# A nanobody against a Microbacterium DUF1653 protein

The surface covered by the binder is a set of strands with neighboring loops and a short helical stretch, where hydrophobic and charged side chains lie close together. It belongs to a DUF1653 domain-containing protein from Microbacterium, and the binder is a 120-residue nanobody. All structures and binding outcomes here come from computation, not measurement.

Target sequence: MGLPSGAQGGSHRRREDNMDRVIDPRFESRQVTDDEWLIVDHRYGPNDLRGTVACVYRVEDGVVDVVWLRDLPLAGCYQTVFDVLEDIRRFYVHEEHKHLHAV

Starting nanobody: QVQLVETGGGLVQAGGSLRLSCAASGNTFGIAVTGWFRQAPGKQRELVAAIILSRYTEYADSVKGRFTISRDNTKGSVYLQMNSLKPEDTAVYYCAAAIANRRNGTFAYWGRGTQVTVSS

The two are predicted to dock like this:
Amino acid sequence: MGLPSGAQGGSHRRREDNMDRVIDPRFESRQVTDDEWLIVDHRYGPNDLRGTVACVYRVEDGVVDVVWLRDLPLAGCYQTVFDVLEDIRRFYVHEEHKHLHAV
Amino acid sequence: QVQLVETGGGLVQAGGSLRLSCAASGNTFGIAVTGWFRQAPGKQRELVAAIILSRYTEYADSVKGRFTISRDNTKGSVYLQMNSLKPEDTAVYYCAAAIANRRNGTFAYWGRGTQVTVSS
């Protein structure tokens, strides 16, 4: 359900009838330079340390490294920044189910 | 390799101020994040402030509005201005750096720490 960052062009934000979309994603990749991204958590306000999950760096084509500011048991490198973002999203869905279902 | 040295710690009364400095030497251009951690006796080390990509500043909620992290881009030194200090800020403060190409680790380089003691 994630839209690409900067998805625009003659913006056609007409109502998608009968769509039950969630449009405020919690986690976003924000590109800072050609080779650098921040992963932000919109649950937190500006300048809050908890709001920056990670920095992501392109090392070469198809390889990005992650510097984690949030202590997550996730990988240190991926193929793309999208993979980092998706792994974060997947982690939090899984953690939420564990807390609710106390296996 | 990167070496980090903290200075500026000491004893101060509640309500007072201190400024910590972190001097970095060695190959510092790969540093993605410089952070200030603190550890009080018997507690886990916690990140209290970070400067990210030499431009974005972030803070733990407990210090927001009181602490300011900054960087002198000419010297490469990172500072932590601590105002309105409280006894609960008492801890050893560590400067730490994270480099983009580190495997499995976020902060690979650590200073020796500097003691900050805030008395009533």

Numbering runs sequentially along each chain, not by an antibody scheme. CDR1, CDR2 and CDR3 are the nanobody's binding loops. Each variant is built on the best design so far and compared with it. The starting design has no reliable placement on the target, so its contacts are unknown.

## Leucine 53 to histidine, tyrosine 56 to leucine, alanine 100 to valine

Two mutations fall in CDR2 and the third in CDR3. Predicted engagement of the target wanes. The variant has no reliable placement either, so no contact explains the decline, and the starting design stays.

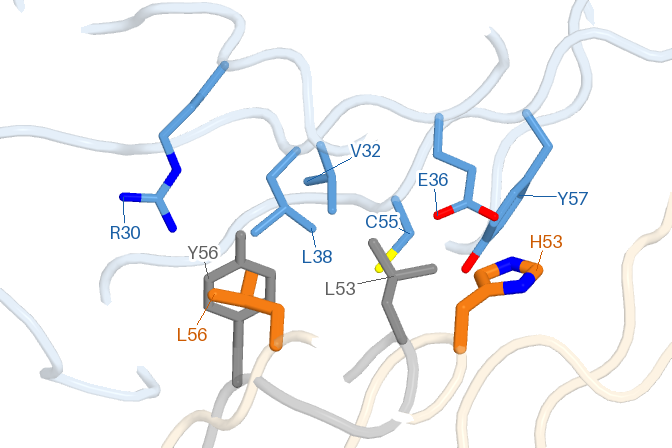
Leucine 53 to histidine and tyrosine 56 to leucine near target Val32, Glu36, Leu38 and Tyr57, with old side chains gray, new ones orange and target residues blue. Dashes in these pictures mark polar contacts in a single prediction; the discussion ignores those that don't recur across predictions.

## Alanine 32 to aspartate, alanine 100 to tyrosine, threonine 106 to glycine

CDR1 gains a negative charge, while CDR3 gains a ring and loses a side chain. Predicted affinity diminishes versus the starting design. The pose remains uncertain, and the mutations are dropped.

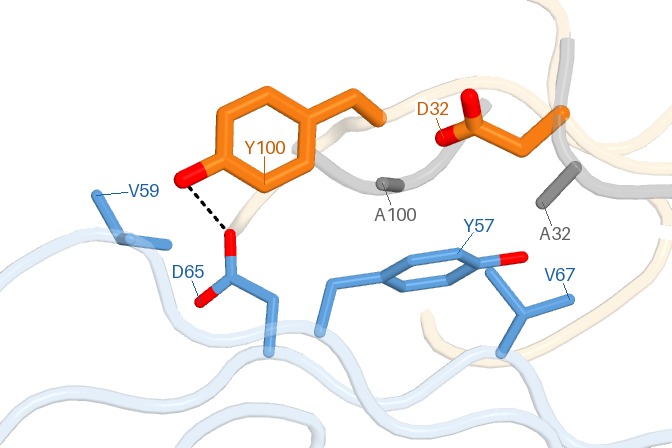
Alanine 100 to tyrosine and alanine 32 to aspartate, with target Tyr57, Val59, Asp65 and Val67.

## Alanine 32 to phenylalanine, glutamate 58 to tyrosine, alanine 100 to threonine

Aromatic rings enter CDR1 and CDR2, and a hydroxyl enters CDR3. Against the target, this makes for a worse predicted binder. The added rings produce no dependable interface and are not kept.

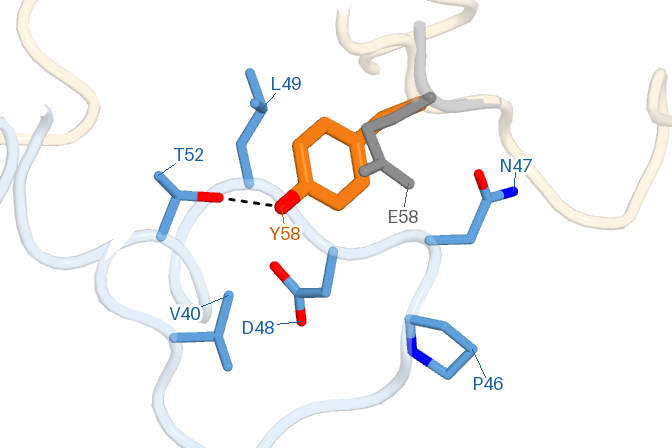
Glutamate 58 to tyrosine near target Asn47, Asp48, Leu49 and Thr52, with the old binder laid onto the new pose.

## Isoleucine 52 to glutamine

A branched hydrophobic side chain in CDR2 becomes a longer, polar one. The computed effect on binding is detrimental. No trustworthy pose shows why, and Ile52 stays.

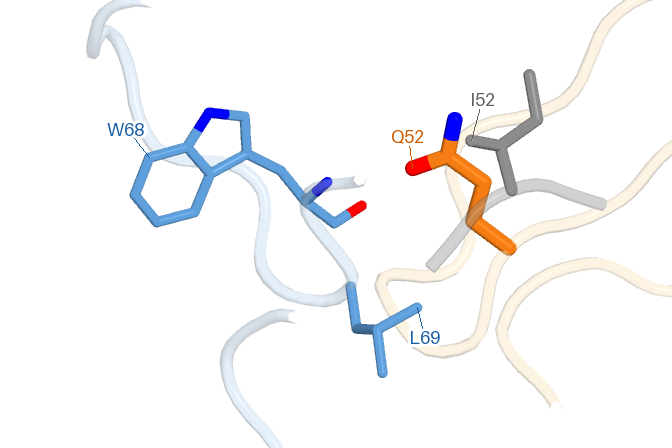
Isoleucine 52 to glutamine near target Trp68 and Leu69, with the old binder overlaid on the new pose.

## Arginine 102 to phenylalanine

CDR3 trades a positive charge for an aromatic ring. Once this is introduced, the nanobody becomes a weaker binder in the prediction. The charge may be useful, though there are no reliable contacts to confirm it. Arg102 stays.

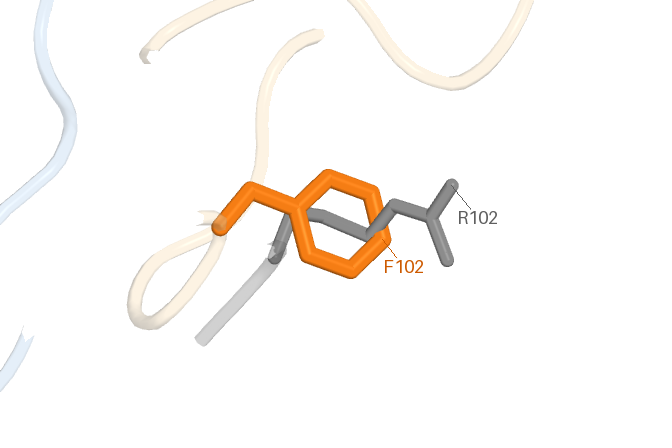
Arginine 102 to phenylalanine, with the old binder laid onto the new pose and no target residue close enough to draw.

## Isoleucine 99 to serine

A hydrophobic CDR3 residue becomes small and polar. Modelled engagement of the target falls. The placement is still unresolved, as is the cause, and Ile99 stays.

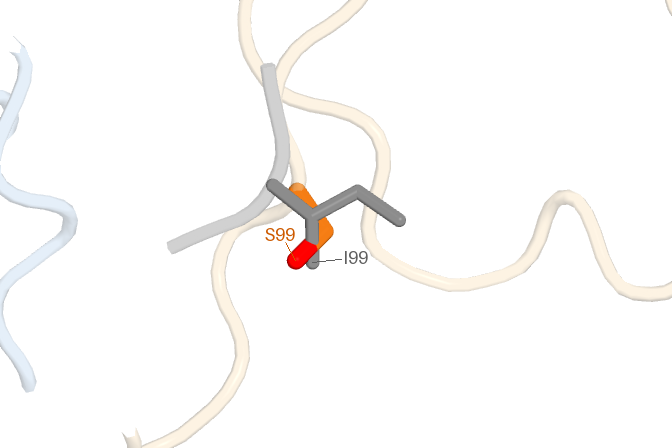
Isoleucine 99 to serine, with the old binder overlaid on the new pose and no target residue within drawing range.

## Alanine 32 to glycine, leucine 53 to tyrosine, alanine 100 to leucine

CDR1 becomes more flexible, and CDR2 and CDR3 gain bulk. Predicted affinity is lower than for the starting design. With no settled pose, the three effects cannot be separated, and the variant is set aside.

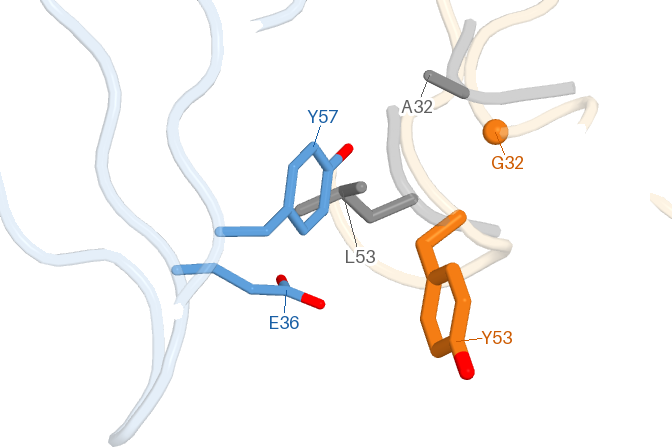
Leucine 53 to tyrosine and alanine 32 to glycine near target Glu36 and Tyr57, with the old binder laid onto the new pose.

## Isoleucine 31 to tryptophan, arginine 55 to isoleucine, threonine 106 to glutamate

CDR1 gains a large ring, CDR2 loses a positive charge and CDR3 gains a negative one. The combination makes for a poorer predicted binder. It has no credible pose and is dropped.

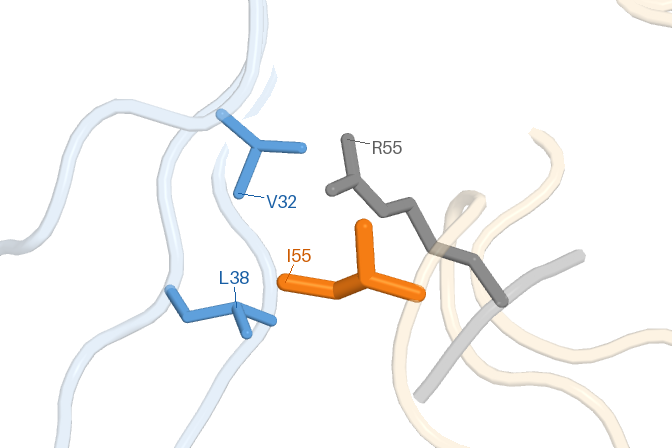
Arginine 55 to isoleucine, with target Val32 and Leu38.

## Glycine 30 to serine, tyrosine 56 to valine, threonine 57 to leucine

CDR1 gains a hydroxyl, and two adjacent CDR2 residues become aliphatic. The predicted effect on binding is unfavorable. Again no interface can be read, and the starting design stays.

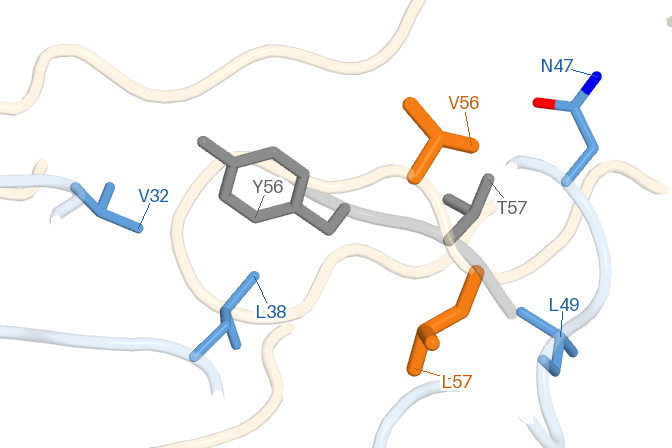
Tyrosine 56 to valine and threonine 57 to leucine, with target Val32, Leu38, Asn47 and Leu49.

## Alanine 32 to glycine, alanine 98 to glutamine, alanine 100 to valine

One alanine in CDR1 shrinks and two in CDR3 grow. With these in place, the nanobody is expected to bind more weakly. Its position remains uncertain, and all three alanines stay.

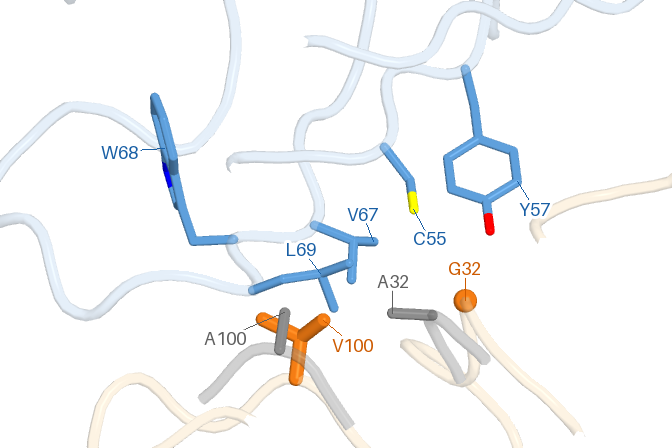
Alanine 100 to valine and alanine 32 to glycine near target Tyr57, Val67 and Trp68, with the old binder laid onto the new pose.

## Asparagine 101 to aspartate

A neutral CDR3 amide becomes a negatively charged group of nearly the same shape. Predicted engagement of the target intensifies greatly, and this becomes the best design so far.

The nanobody now has a defined pose, with CDR2 against target Asn47 to Leu49 and CDR3 reaching target Tyr57, Trp68 and Leu69. Asp101 itself makes no persistent contact with the target, so its contacts do not explain the gain. It may help organize CDR3, perhaps through the neighboring Arg102 and Arg103, but that is an inference.

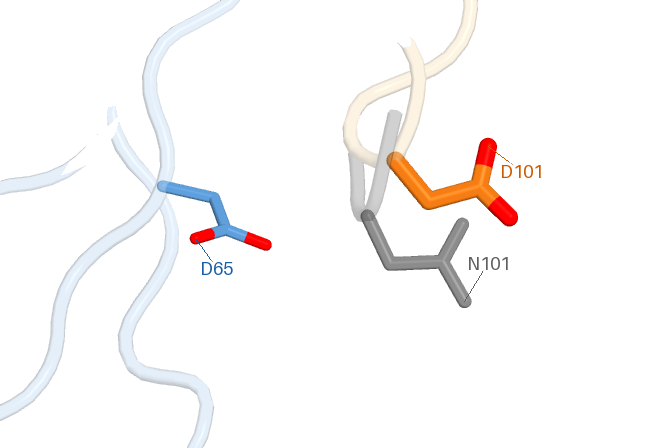
Asparagine 101 to aspartate, with target Asp65.

## Threonine 57 to glutamate, glutamate 58 to leucine, arginine 103 to tyrosine

In CDR2, Thr57 makes a backbone hydrogen bond to target Asn47. Glu58 lies against target Asn47, Asp48 and Leu49 and hydrogen-bonds to target Thr52. Arg103 in CDR3 has no lasting contact. Predicted affinity diminishes versus the best design so far, and the mutations are dropped.

Glu57 only grazes Asn47, Leu58 rests on Asn47, Leu49 and Thr52 without the hydrogen bond, and Tyr103 finds no steady partner. Binder Ile52 moves from target Thr52 to Leu38, which binder Leu53 leaves. The variant may give up polar bonds without gaining enough packing in return, but no mutation is isolated.

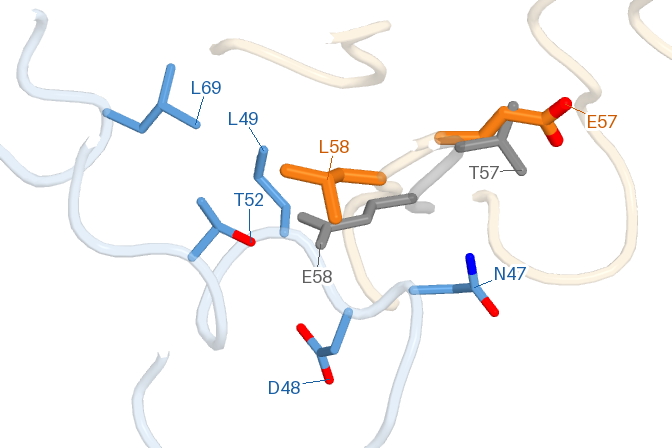
Glutamate 58 to leucine and threonine 57 to glutamate, with target Asn47, Asp48, Leu49 and Thr52.

## Glycine 30 to glutamate, alanine 50 to valine, arginine 55 to lysine

Gly30 in CDR1 brushes target Tyr57. In CDR2, Ala50 lightly meets target Leu49, and Arg55 lies against target Val32. These mutations make for a far worse predicted binder and are discarded.

The defined pose disappears. Larger side chains at 30 and 50 might crowd the interface or distort the loops, and lysine lacks arginine's flat packing surface. Any of these could contribute.

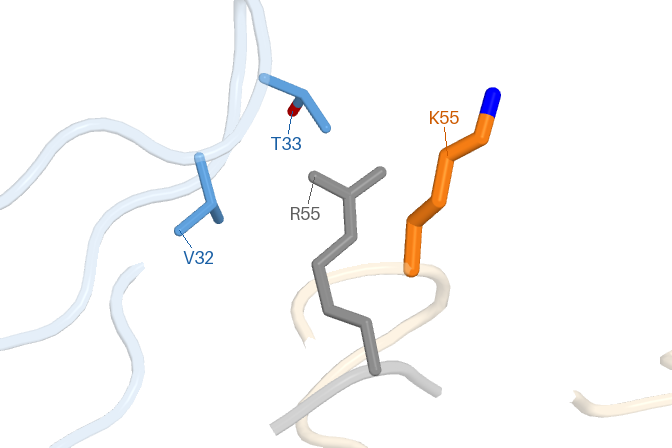
Arginine 55 to lysine, with target Val32 and Thr33.

## Glycine 30 to lysine, threonine 106 to isoleucine, phenylalanine 107 to histidine

Gly30 has its light contact with target Tyr57. In CDR3, Thr106 skims target Trp68 and Phe107 sits against target Leu69. The computed effect on binding is strongly detrimental, and the best design so far stands.

The pose is again lost. Histidine is a more polar partner for Leu69 than phenylalanine, which may matter. Serine, glutamate and lysine at position 30 all appear in poorer variants, suggesting that CDR1 benefits from glycine's flexibility, although none is tested alone.

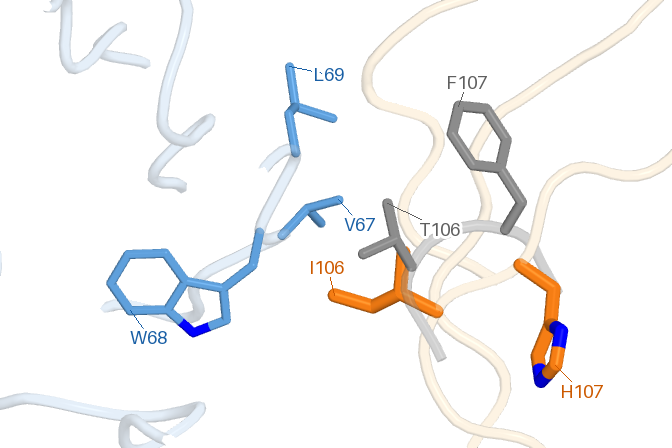
Threonine 106 to isoleucine and phenylalanine 107 to histidine, with target Val67, Trp68 and Leu69.

## Threonine 57 to proline, glutamate 58 to leucine, alanine 100 to leucine

Thr57 and Glu58 hold CDR2 against the target stretch from Asn47 to Thr52, while Ala100 in CDR3 touches target Tyr57. Once these mutations are introduced, the nanobody becomes a tighter predicted binder, and all three are carried forward.

The pose shifts. Pro57 has no steady contact, Leu58 settles against target Leu38 and Leu49, and Leu100 covers target Tyr57 and reaches Asp65. Binder Val33 moves from target Leu69 to Cys55 and Val67. Binder Ile52 leaves target Thr52 for Glu36, and binder Leu53 leaves target Val32.

Better hydrophobic packing is a plausible reason, with proline perhaps stiffening CDR2. However, Leu58 and Leu100 each appear in an earlier, poorer variant, so the gain belongs to this combination on this background.

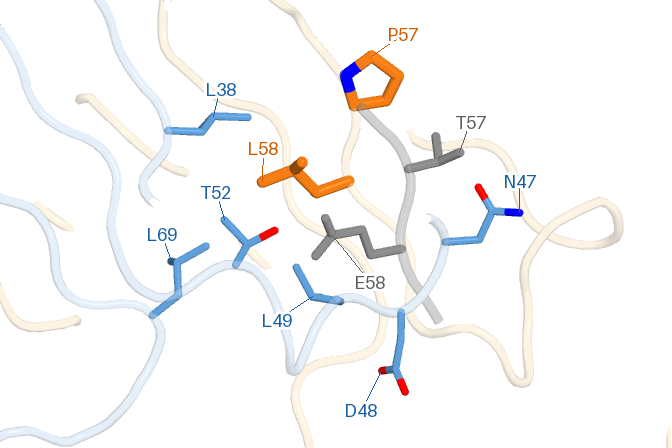
Glutamate 58 to leucine and threonine 57 to proline, with target Leu38, Asn47, Asp48 and Leu49.

## Isoleucine 52 to phenylalanine

Ile52 in CDR2 rests against target Glu36. Predicted engagement of the target wanes, and the mutation is not kept.

Phe52 reaches target Leu38, Cys55 and Leu69, which are suitable hydrophobic partners, but its surroundings rearrange. Binder Val33 loses target Cys55, Leu53 loses its backbone hydrogen bond to target Glu36, and Arg102 no longer lies against target Asp65. Binder Asp61 also comes close to the like-charged target Asp48. A new backbone hydrogen bond from binder Ala32 to target Tyr57 and contact between Leu58 and target Thr52 apparently do not compensate. The ring may displace more than it adds.

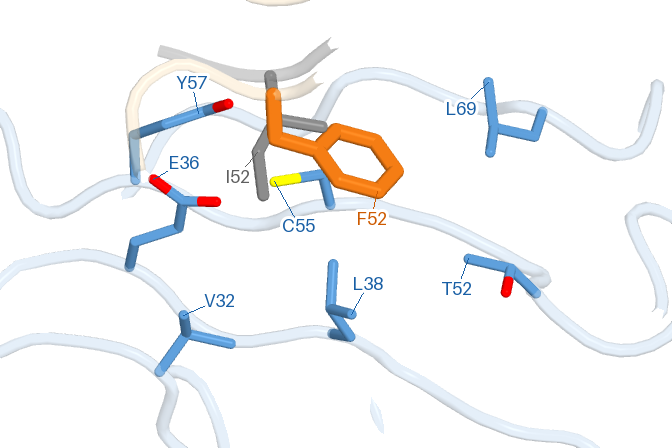
Isoleucine 52 to phenylalanine, with target Glu36, Leu38, Cys55 and Leu69.

## Isoleucine 52 to threonine, serine 54 to glycine, glycine 105 to serine

In CDR2, Ile52 lies against target Glu36, and Ser54 hydrogen-bonds to Glu36 through both backbone and side chain. Gly105 in CDR3 pairs its backbone with that of target Trp68. Predicted affinity improves over the best design so far, and all three mutations are kept.

Thr52 now hydrogen-bonds to Glu36, while Gly54 preserves the backbone bond. Ser105 keeps the Trp68 pairing and adds contact with target Val67. Binder Ala32 and Pro57 gain backbone hydrogen bonds to target Tyr57 and Asn47 respectively, and Tyr56 meets Asn47. Binder Ala98 loses target Val67, and Leu100 loses target Asp65.

A compact hydroxyl plausibly suits the Glu36 carboxylate better than a hydrocarbon does. Size may matter as well, since the longer glutamine and bulkier phenylalanine both fare poorly here. Still, the credit is shared among three mutations.

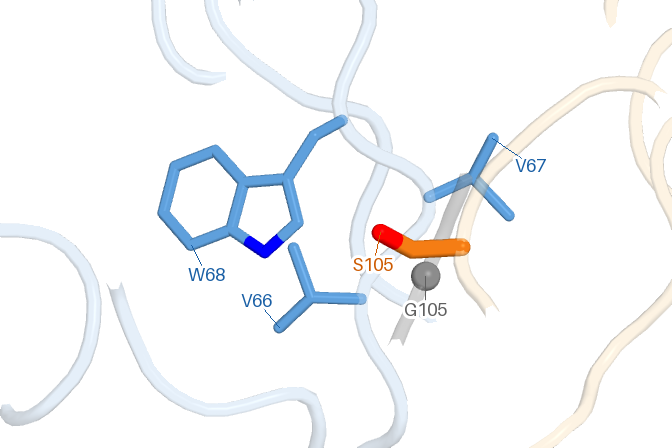
Glycine 105 to serine, with target Val66, Val67 and Trp68.

## Leucine 53 to isoleucine

Leu53 in CDR2 lies against target Tyr57 and makes a backbone hydrogen bond to target Glu36. Against the target, the swap makes for an essentially unchanged predicted binder, so Leu53 stays.

Ile53 keeps the Tyr57 contact but loses the hydrogen bond. The salt bridge from binder Arg102 to target Asp65 also goes, as does a like-charge approach between binder Lys64 and target Arg50. These changes may roughly cancel, with either aliphatic side chain serving against the ring.

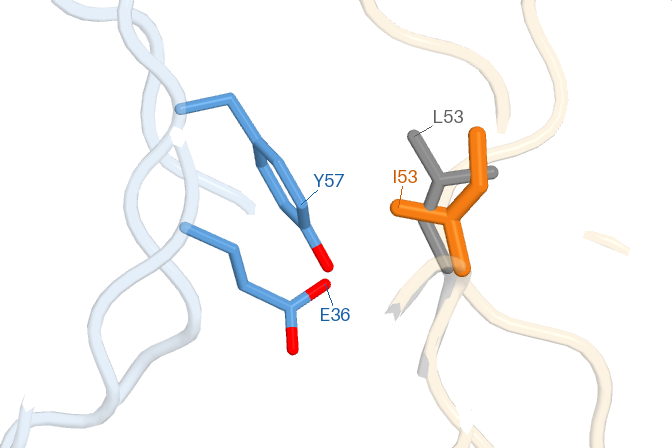
Leucine 53 to isoleucine, with target Glu36 and Tyr57.

## The resulting design

The best design overall carries Thr52, Gly54, Pro57, Leu58, Leu100, Asp101 and Ser105. It is predicted to bind far better than the starting nanobody, with a confidently modelled interface.

Final nanobody: QVQLVETGGGLVQAGGSLRLSCAASGNTFGIAVTGWFRQAPGKQRELVAAITLGRYPLYADSVKGRFTISRDNTKGSVYLQMNSLKPEDTAVYYCAAAILDRRNSTFAYWGRGTQVTVSS

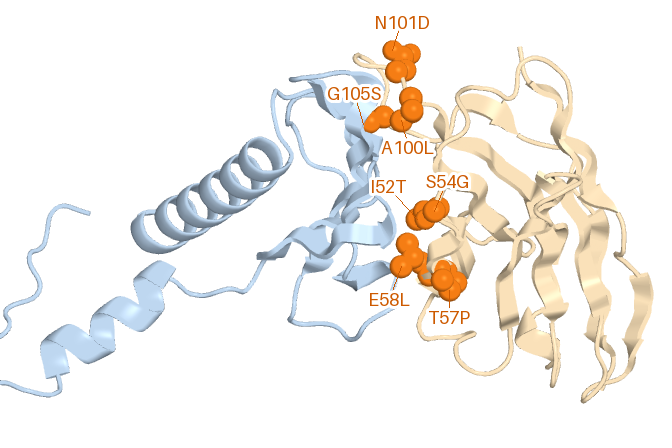
The whole final complex, with the target pale blue, the binder pale orange and side chains that differ from the start as orange spheres.

## What this target wants from a binder

The predictions favor hydrophobic side chains over the target's nonpolar patches. Binder Ala32, Leu53 and Leu100 surround target Tyr57, Val33 covers target Cys55 and Val67, and Phe107 meets target Leu69. Binder Leu47 and Leu58 share target Leu49. Tyr56 lies across target Val32 and Leu38 while hydrogen-bonding to target Arg30.

They also favor compact hydrogen-bonding groups around target Glu36, supplied by binder Thr52 and the backbone of Leu53 and Gly54. Backbone pairing ties binder Tyr59 to target Asn47 and Leu49, and Ser105 to target Trp68. Complementary charges complete the modelled interface: binder Arg102 with target Glu60 and Asp65, Asp61 with target Arg50, and Lys64 with target Asp48. The last two each have a like-charged target neighbor too. Asp101 is strongly favored despite making no steady contact.

The predictions disfavor glutamine or phenylalanine at binder position 52 and, on the starting design, serine at 99 or phenylalanine at 102. Replacing Gly30, Ala50, Arg55, Thr106 or Phe107 also looks risky, though that evidence comes only from combined mutations.